# Mutating a minibinder against a Cellulomonadaceae DUF3515 protein

The binder covered an exposed strand edge, a neighbouring helix and the surface between them on a DUF3515 domain-containing protein from Cellulomonadaceae. All structures were predicted, and each outcome came from comparing modelled interfaces rather than from experiment.

Target: MPAPRPDRRSRRRPRRWTSAPAGAAASAVIASAGLTGCAPSMHVVPAPDAANPVCASVILALPEALAGLHRISTTSQGTAAWGDPTSSVVLRCGVTPLGPTTDPCVTITDTAGTSVDWVVTSDGSRAGGTWVFVTFGRTPSVELTIPQSLAADQPDAILMEVGQAAAVVHPERACT

Starting binder: MITYEGKFHKGGESIEFTLKVDEEKNNEEYYEKVYDEAVEDVKKQNPKLFRRYKPMLLSMIYSFLLEAKKR

The two are predicted to dock like this:
């Protein structure tokens, strides 16, 4: 009766391969051609504790793709974004840790057994809304901002995809 | 068989999610059954919380199925 999730996807495999034979003995190696692009980076307001060294580890552990969106450059320390400058998922590491809260909290455990608690600080389920999730019990805390148009009906899939990076920060408390 | 786990917490209450997915049964009818059974389990655990936070709870369950389909 409910519309099934709209993305029980047709599989498609654009066949796009060219073998990279190891036998191209440096004669066809594509060397870097130097700097040509200064494409504008997306500006993200850095979090108060963005300079925390643990945030560098979080940023390095982030995936290149998130919810089918590709990572784009950001100009600020401790930040990452996926999509395009006008519509993107944004991550900030080093936001002020949450104190006691009555906001909903979700615990996502991946198949490797890694669990991360996320507090839903903004419910983005309405059209034009924005989801905001902040890790709970981890300092520095990580904030993830997801426009509803990019989250559709599955913001929690995005949480799962960044879970390993968020788990770089050791938890001190869990949601109850 | 792969197990996915999550929890939803609100006001000292919680709902637990466990999906066990047989990777060898890779068809949409099977996934719909797994989804429907998980939704009924969640609904039975706390009907009031389910009604209030339904979009988030359904999203959690569906996200596990998406992850299972990637494998």
């Amino acid at each position: 009766m409910p519309a099934p999730r709209p993305d029980r996807r047709s599989r498609r495999r654009p066949r796009r391969w060219t073998s990279a034979p190891a036998g191209a003995a440096a004669s066809a190696v594509i060397a870097s051609a130097g700097l040509t692009g200064c494409a504008p980076s997306m500006h993200v307001v850095p979090a108060p504790d963005a300079a925390n060294p643990v945030c560098a580890s979080v940023i390095l552990a982030l995936p290149e793709a998130l919810a089918g969106l590709h990572r784009i450059s950001t100009t600020s320390q401790g930040t990452a974004a996926w999509g395009d400058p006008t519509s993107s998922v944004v991550l900030r590491c080093g936001v002020t840790p949450l104190g006691p809260t009555t906001d909903p909290c979700v615990t996502i455990t991946d198949t490797a057994g890694t669990s991360v608690d996320w507090v839903v600080t903004s419910d983005g389920s309405r059209a034009g809304g924005t989801w905001v999730f902040v890790t709970f019990g981890r300092t520095p805390s990580v904030e993830l901002t997801i426009p509803q148009s990019l989250a559709a009906d599955q913001p929690d899939a995005i949480l799962m995809e960044v879970g390993q990076a968020a788990a770089v920060v050791h938890p001190e408390r869990a949601c109850t | 068989m792969i197990t996915y786990e999550g929890k939803f917490h609100k006001g000292g209450e919680s709902i637990e999610f466990t999906l066990k997915v047989d990777e060898e049964k890779n068809n949409e009818e099977y996934y719909e059954k797994v989804y429907d059974e998980a939704v009924e389990d969640v609904k039975k655990q706390n009907p009031k919380l389910f009604r209030r936070y339904k979009p988030m709870l359904l999203s959690m369950i569906y996200s596990f199925l998406l992850e299972a389909k990637k494998r």

The binder's first strand paired with target Cys105, Thr107 and Thr109, while its second helix lay across target Val106 and the stretch from Asp153 to Glu161. Each trial was compared with the reference, the best design so far.

## Trial 1: E28S, M56P, Y62W

These mutations were predicted to weaken binding greatly, and no reliable pose emerged. Binder Met56 had rested on target Val106, Val120, Trp131 and Phe133, Tyr62 had touched target Gln154, and Glu28 had lacked a steady contact. Proline may have distorted the second helix, although it was not tested alone.

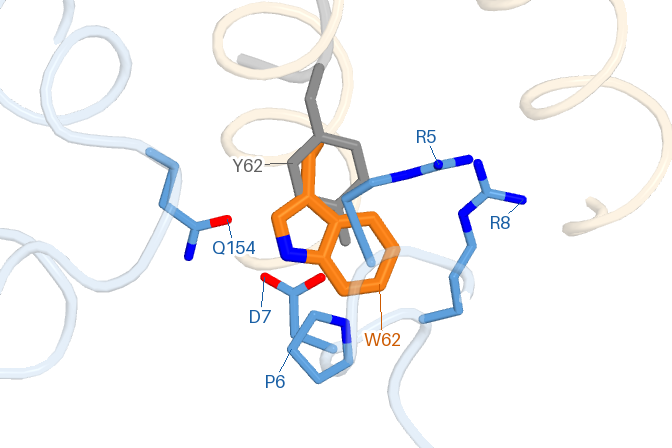
Y62W overlaid on the earlier pose near target Arg5 to Arg8 and Gln154, with the old side chain gray, the new one orange and target residues blue. Each close-up shows one of several predicted models, with close polar atoms joined by dashes; a bond that most other predictions lack is treated as absent in the text.

## Trial 2: K10H, Y53Q, Y62K

Predicted affinity increased, and this variant became the reference. Binder His10 and Gln53 kept their predecessors' packing on target Pro104. Binder Lys62 still touched target Gln154 and added a salt bridge to Asp153. That charge pairing was a plausible contributor, but the mutations were not separated.

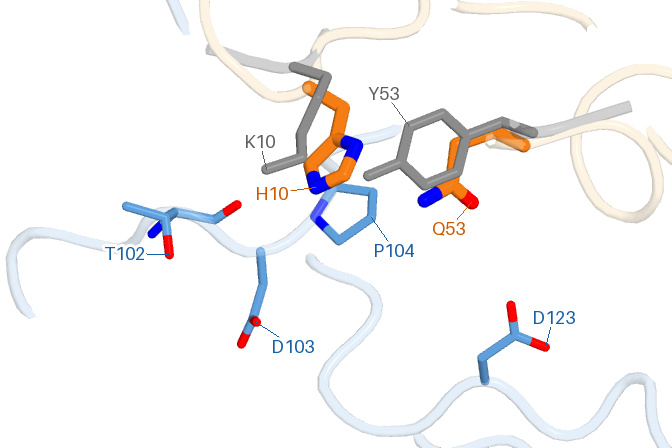
K10H and Y53Q with target Thr102, Asp103, Pro104 and Asp123.

## Trial 3: M60L

M60L was predicted to strengthen binding and was carried forward. Binder Leu60, in the second helix, kept methionine's contact with target Val106 and its backbone hydrogen bond to Asp156, and added packing on Ile108 and Asp156. The branched, nonpolar side chain probably fitted this hydrophobic patch better.

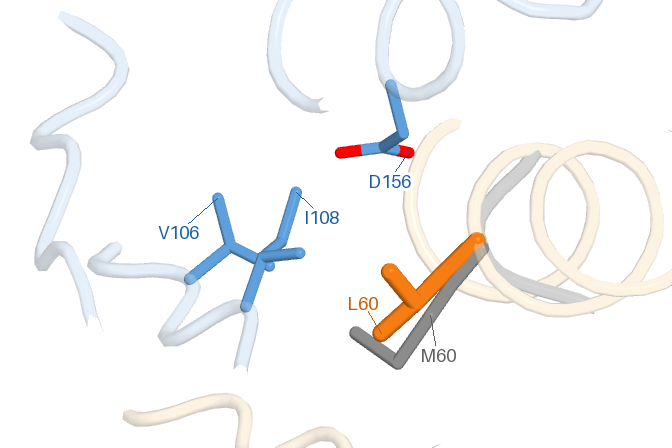
M60L with target Val106, Ile108 and Asp156.

## Trial 4: Y4A, K7S, M56Y, R71Q

This set decreased predicted affinity and was dropped. Binder Ala4 lost tyrosine's packing on target Thr111 and Met160, and Gln71 lost a hydrogen bond to Thr111. Binder Tyr56 left target Val106, Val120 and Phe133. New hydrogen bonds, from Tyr56 to target Asp156 and Ser7 to target Thr107, apparently did not compensate.

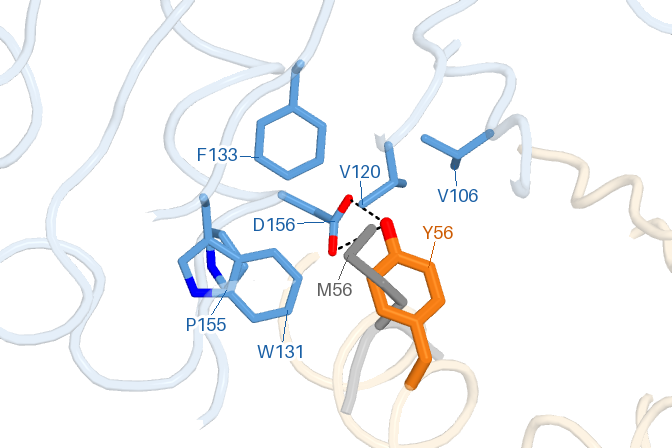
M56Y with target Val106, Val120, Trp131, Phe133 and Asp156.

## Trial 5: G6E, F8Y, F64Y

Predicted affinity fell sharply, and the model found no dependable pose. Binder Gly6 had grazed target Thr107, Phe8 had covered target Pro104 and Val106, and Phe64 had lain against target Met160. Each replacement added bulk and polarity, which may have crowded the interface or the binder's core.

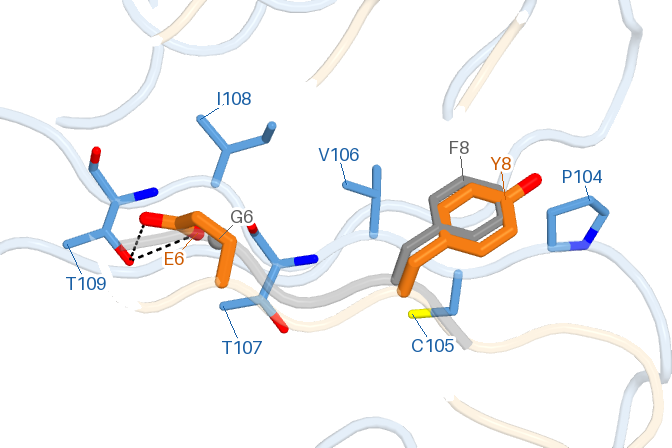
F8Y and G6E with target residues Pro104 to Thr109.

## Trial 6: E5K, F8H, P55K, L66F

Binding was predicted to strengthen, making this the new reference. In the binder's helix, Lys55 added a hydrogen bond to target Ser125, and Phe66 packed on target Gln154 and Ala157, which leucine had only brushed. Either could have helped. In the strand, Lys5 kept the backbone pairing with target Thr109, while His8 made only light contact around target Val106.

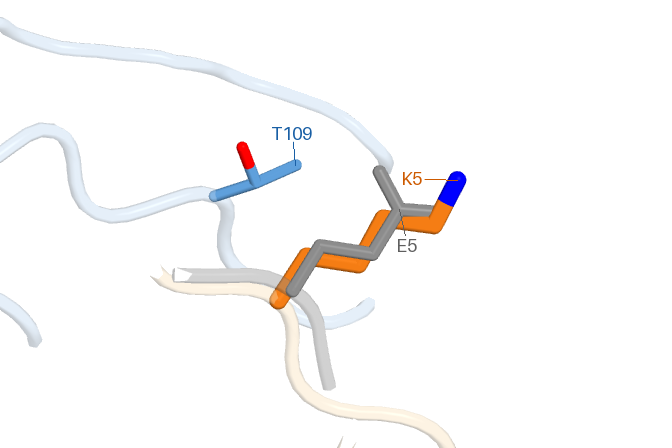
E5K with target Thr109.

## Trial 7: H10Q, F66L, K70D

A large decrease in predicted affinity ruled out this combination. Binder Gln10 gained a hydrogen bond to the backbone of target Thr102, but Leu66 gave up phenylalanine's packing on the target helix. Binder Asp70 lost the salt bridge to target Glu161, whose negative charge may have repelled it.

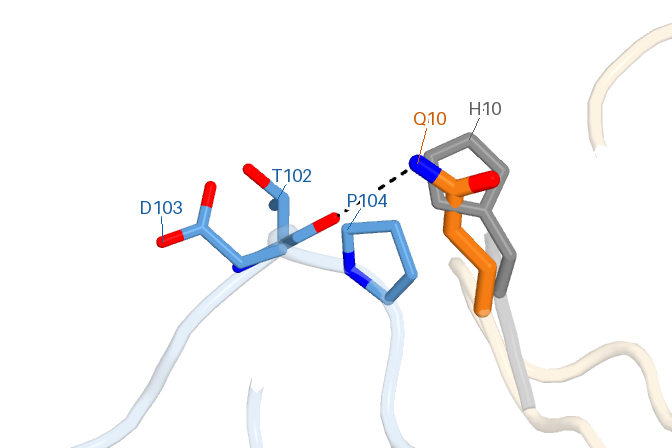
H10Q with target Thr102, Asp103 and Pro104.

## Trial 8: H8F, V42A, L57I, E67L

Predicted affinity was essentially unchanged, so the reference stayed. Binder Phe8 regained packing on target Pro104 and Val106, and Leu67 removed a negative charge beside target Glu161. Binder positions 42 and 57 made no steady target contact. Lost packing at binder Tyr4 and Gln53 may have offset any benefit.

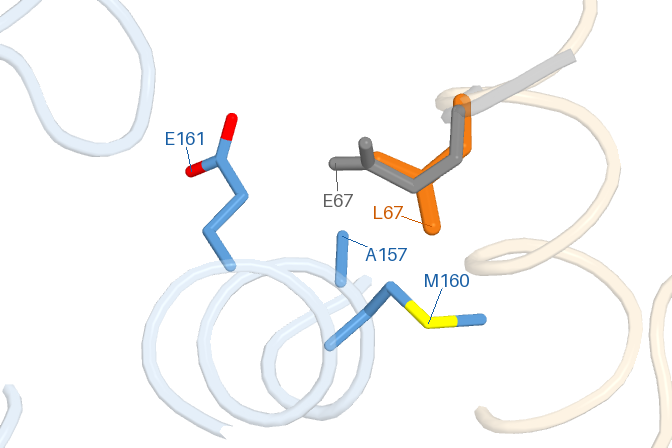
E67L with target Ala157, Met160 and Glu161.

## Trial 9: H10S, M56Y, F66Y, E67P

The variant was predicted to bind far more weakly and was discarded. Binder Ser10 and Tyr56 both left target Pro104, and Tyr66 only skimmed target Gln154. Binder Pro67 lost the packing on target Ala157, Met160 and Glu161. Lacking a backbone NH, it may also have disrupted the binder's helix.

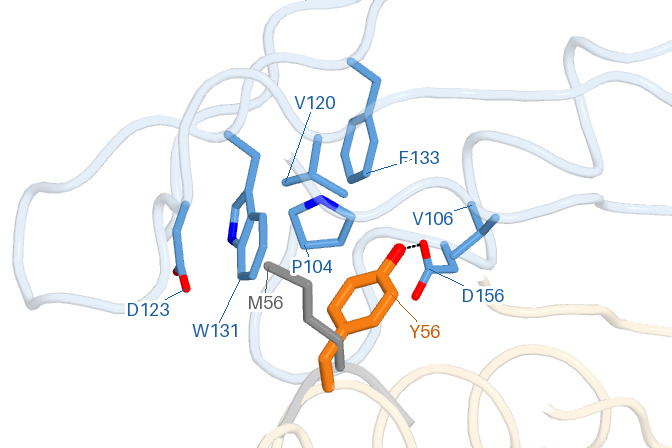
M56Y with target Pro104, Val120, Asp123, Trp131 and Asp156.

## Trial 10: N46D

N46D left predicted affinity about the same and was not kept. Neither side chain at this binder loop position made steady contact with the target, which probably explains why the added charge mattered little.

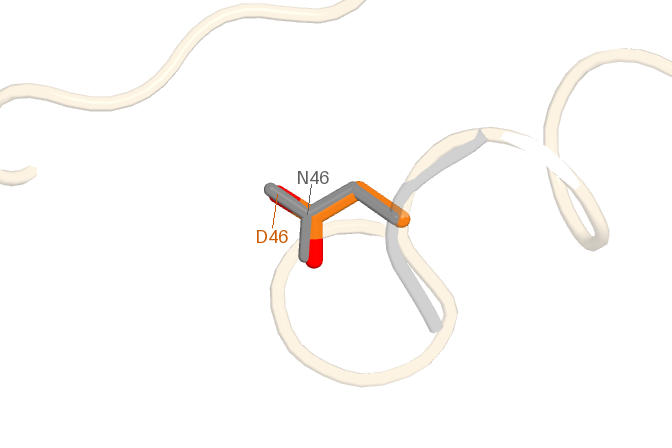
N46D, with no target residue close enough to be drawn.

## Trial 11: S59E

No appreciable change in binding was predicted, and the reference stood. Binder Ser59 had hydrogen-bonded to target Asp156 and the backbone of Asp153. Glu59 instead packed on target Trp131, Asp153 and Pro155, while binder Leu60 lost its hydrophobic contacts. The gains and losses seemed to balance.

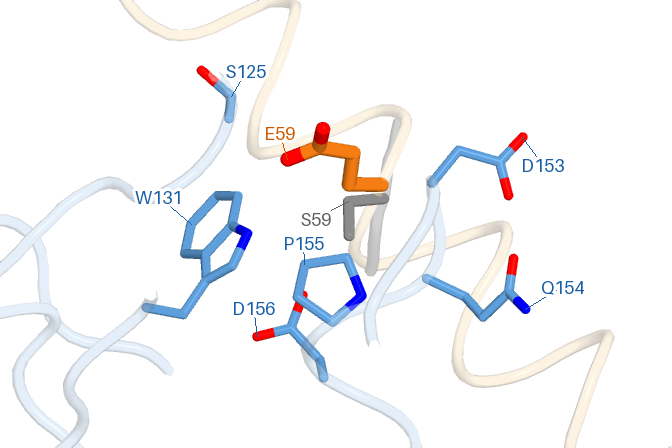
S59E with target Trp131, Asp153, Pro155 and Asp156.

## Trial 12: H8Y, M56H, F66K, E67V

Together these were predicted to weaken binding, and none was retained. Binder His56 exchanged packing on target Pro104, Val120 and Asp123 for a hydrogen bond to Asp156. Binder Lys66 hardly reached the target helix, and Val67 no longer touched target Glu161. The lost packing may have outweighed Tyr8's closer contact with target Pro104 and Val106.

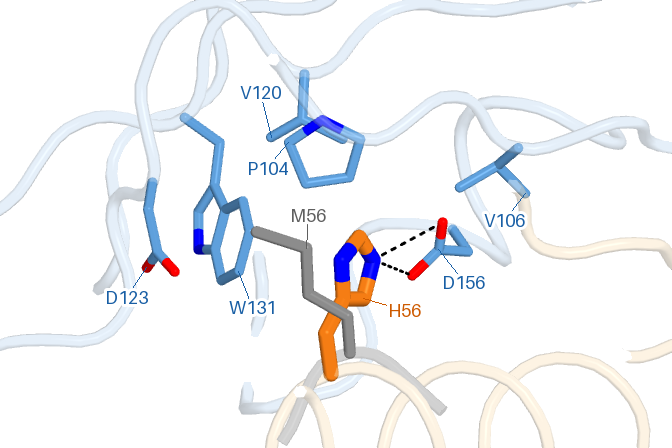
M56H with target Pro104, Val120, Asp123 and Asp156.

## Trial 13: S59A, S63G, E67K

Predicted affinity decreased steeply, leaving the reference in place. Binder Lys67 formed a salt bridge with target Glu161, but Ala59 lost serine's hydrogen bonds. Binder Gly63 lost both packing and hydrogen bonds to the backbone of target Gln154, Asp156 and Ala157. Glycine's flexibility may also have loosened the helix.

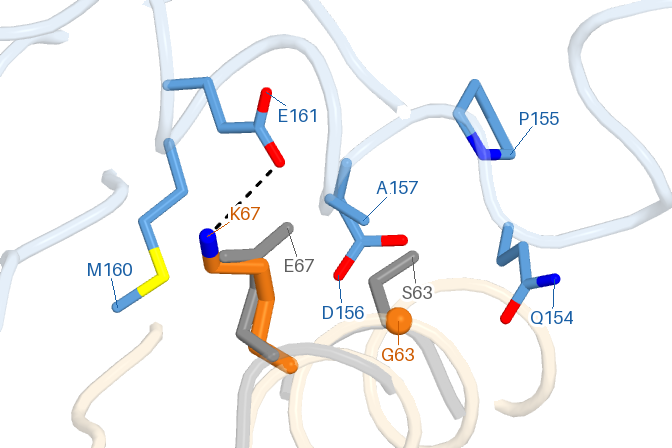
S63G and E67K with target Gln154, Asp156, Ala157, Met160 and Glu161.

## Trial 14: L60Q

This single mutation was predicted to weaken binding greatly and was rejected. Binder Gln60 still touched target Ile108 and Asp156 and hydrogen-bonded to the backbone of Thr107, but it left Val106. Burying a polar amide on a patch that had accepted methionine and favored leucine was probably costly.

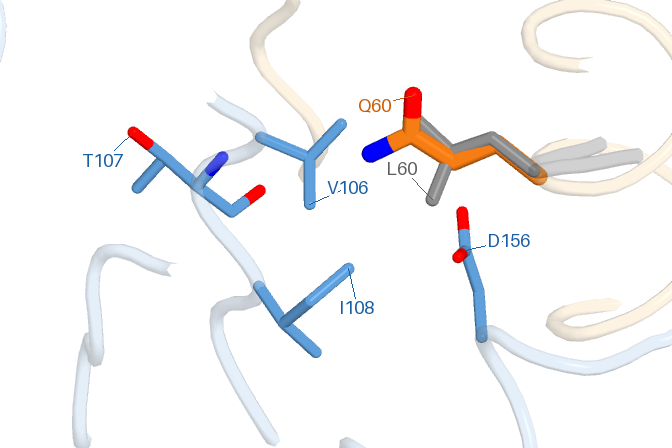
L60Q with target Val106, Thr107, Ile108 and Asp156.

## Trial 15: K55R, S59A, F66R

Weaker binding was predicted, so the reference was kept. Binder Arg55 added a salt bridge to target Asp123. However, Ala59 could not make serine's hydrogen bonds, and Arg66 lost the packing on target Ala157. These losses may have outweighed the new charge pair.

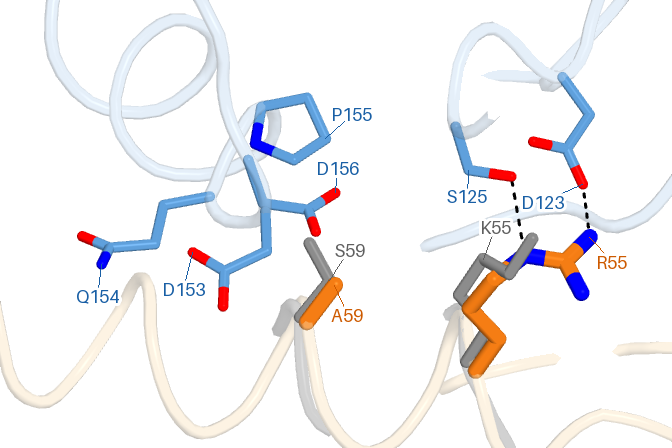
S59A and K55R with target Asp123, Ser125 and Asp153 to Asp156.

## Trial 16: K7V, Q53F, E67D

These mutations greatly decreased predicted affinity and were set aside. Binder Val7 kept the strand pairing and packed on target Thr107, and Phe53 stayed on target Pro104. The shorter Asp67 held target Met160 but lost Ala157 and Glu161. Aspartate suits helices poorly, though the contacts did not clearly explain so large a drop.

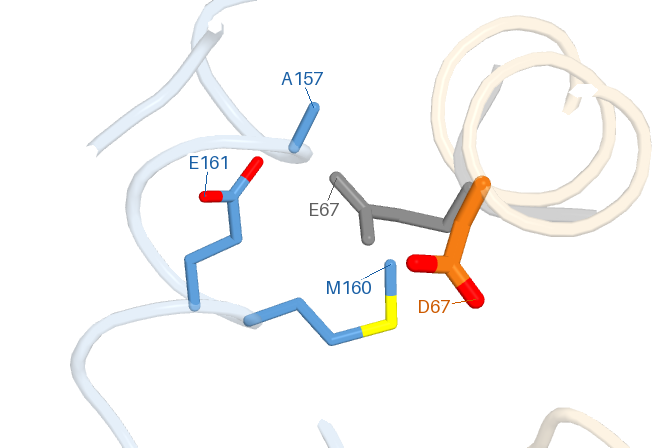
E67D with target Ala157, Met160 and Glu161.

## The final design

The best design came from trial 6 and carried E5K, F8H, K10H, Y53Q, P55K, M60L, Y62K and L66F. It was predicted to bind far more strongly than the starting binder, with a confidently modelled interface.

Final binder: MITYKGKHHHGGESIEFTLKVDEEKNNEEYYEKVYDEAVEDVKKQNPKLFRRQKKMLLSLIKSFLFEAKKR

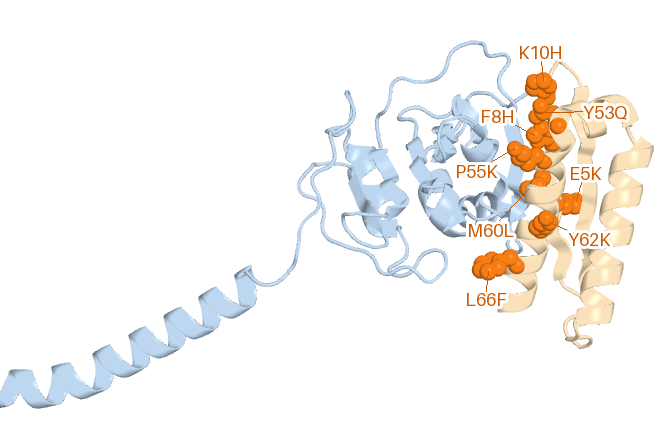
The final complex, with the target pale blue, the binder pale orange and the side chains that differ from the start as orange spheres.

## What this target wants from a binder

The predictions favored a strand pairing through the backbone of binder positions 5, 7 and 9 with target Thr109, Thr107 and Cys105, alongside a helix covering the adjacent surface. The clearest side-chain preference was leucine at binder position 60, against target Val106 and Ile108. Methionine did less well there, and glutamine far worse.

The other preferences rested on grouped mutations and were less certain. The favored binder packed Met56 against target Val120, Tyr4 and Phe64 against target Met160, and Phe66 against target Gln154 and Ala157. Its small, polar Ser63 bonded to the target backbone, and lysines at 55, 62 and 70 met target Ser125, Asp153 and Glu161. Binder position 59 accepted serine or glutamate.

The predictions argued against a polar residue at binder position 60 and, more tentatively, against proline or glycine within the contacting helix, alanine at 59 and an acid at 70. An added hydrogen bond or salt bridge was not enough to raise predicted affinity in several variants that also gave up packing.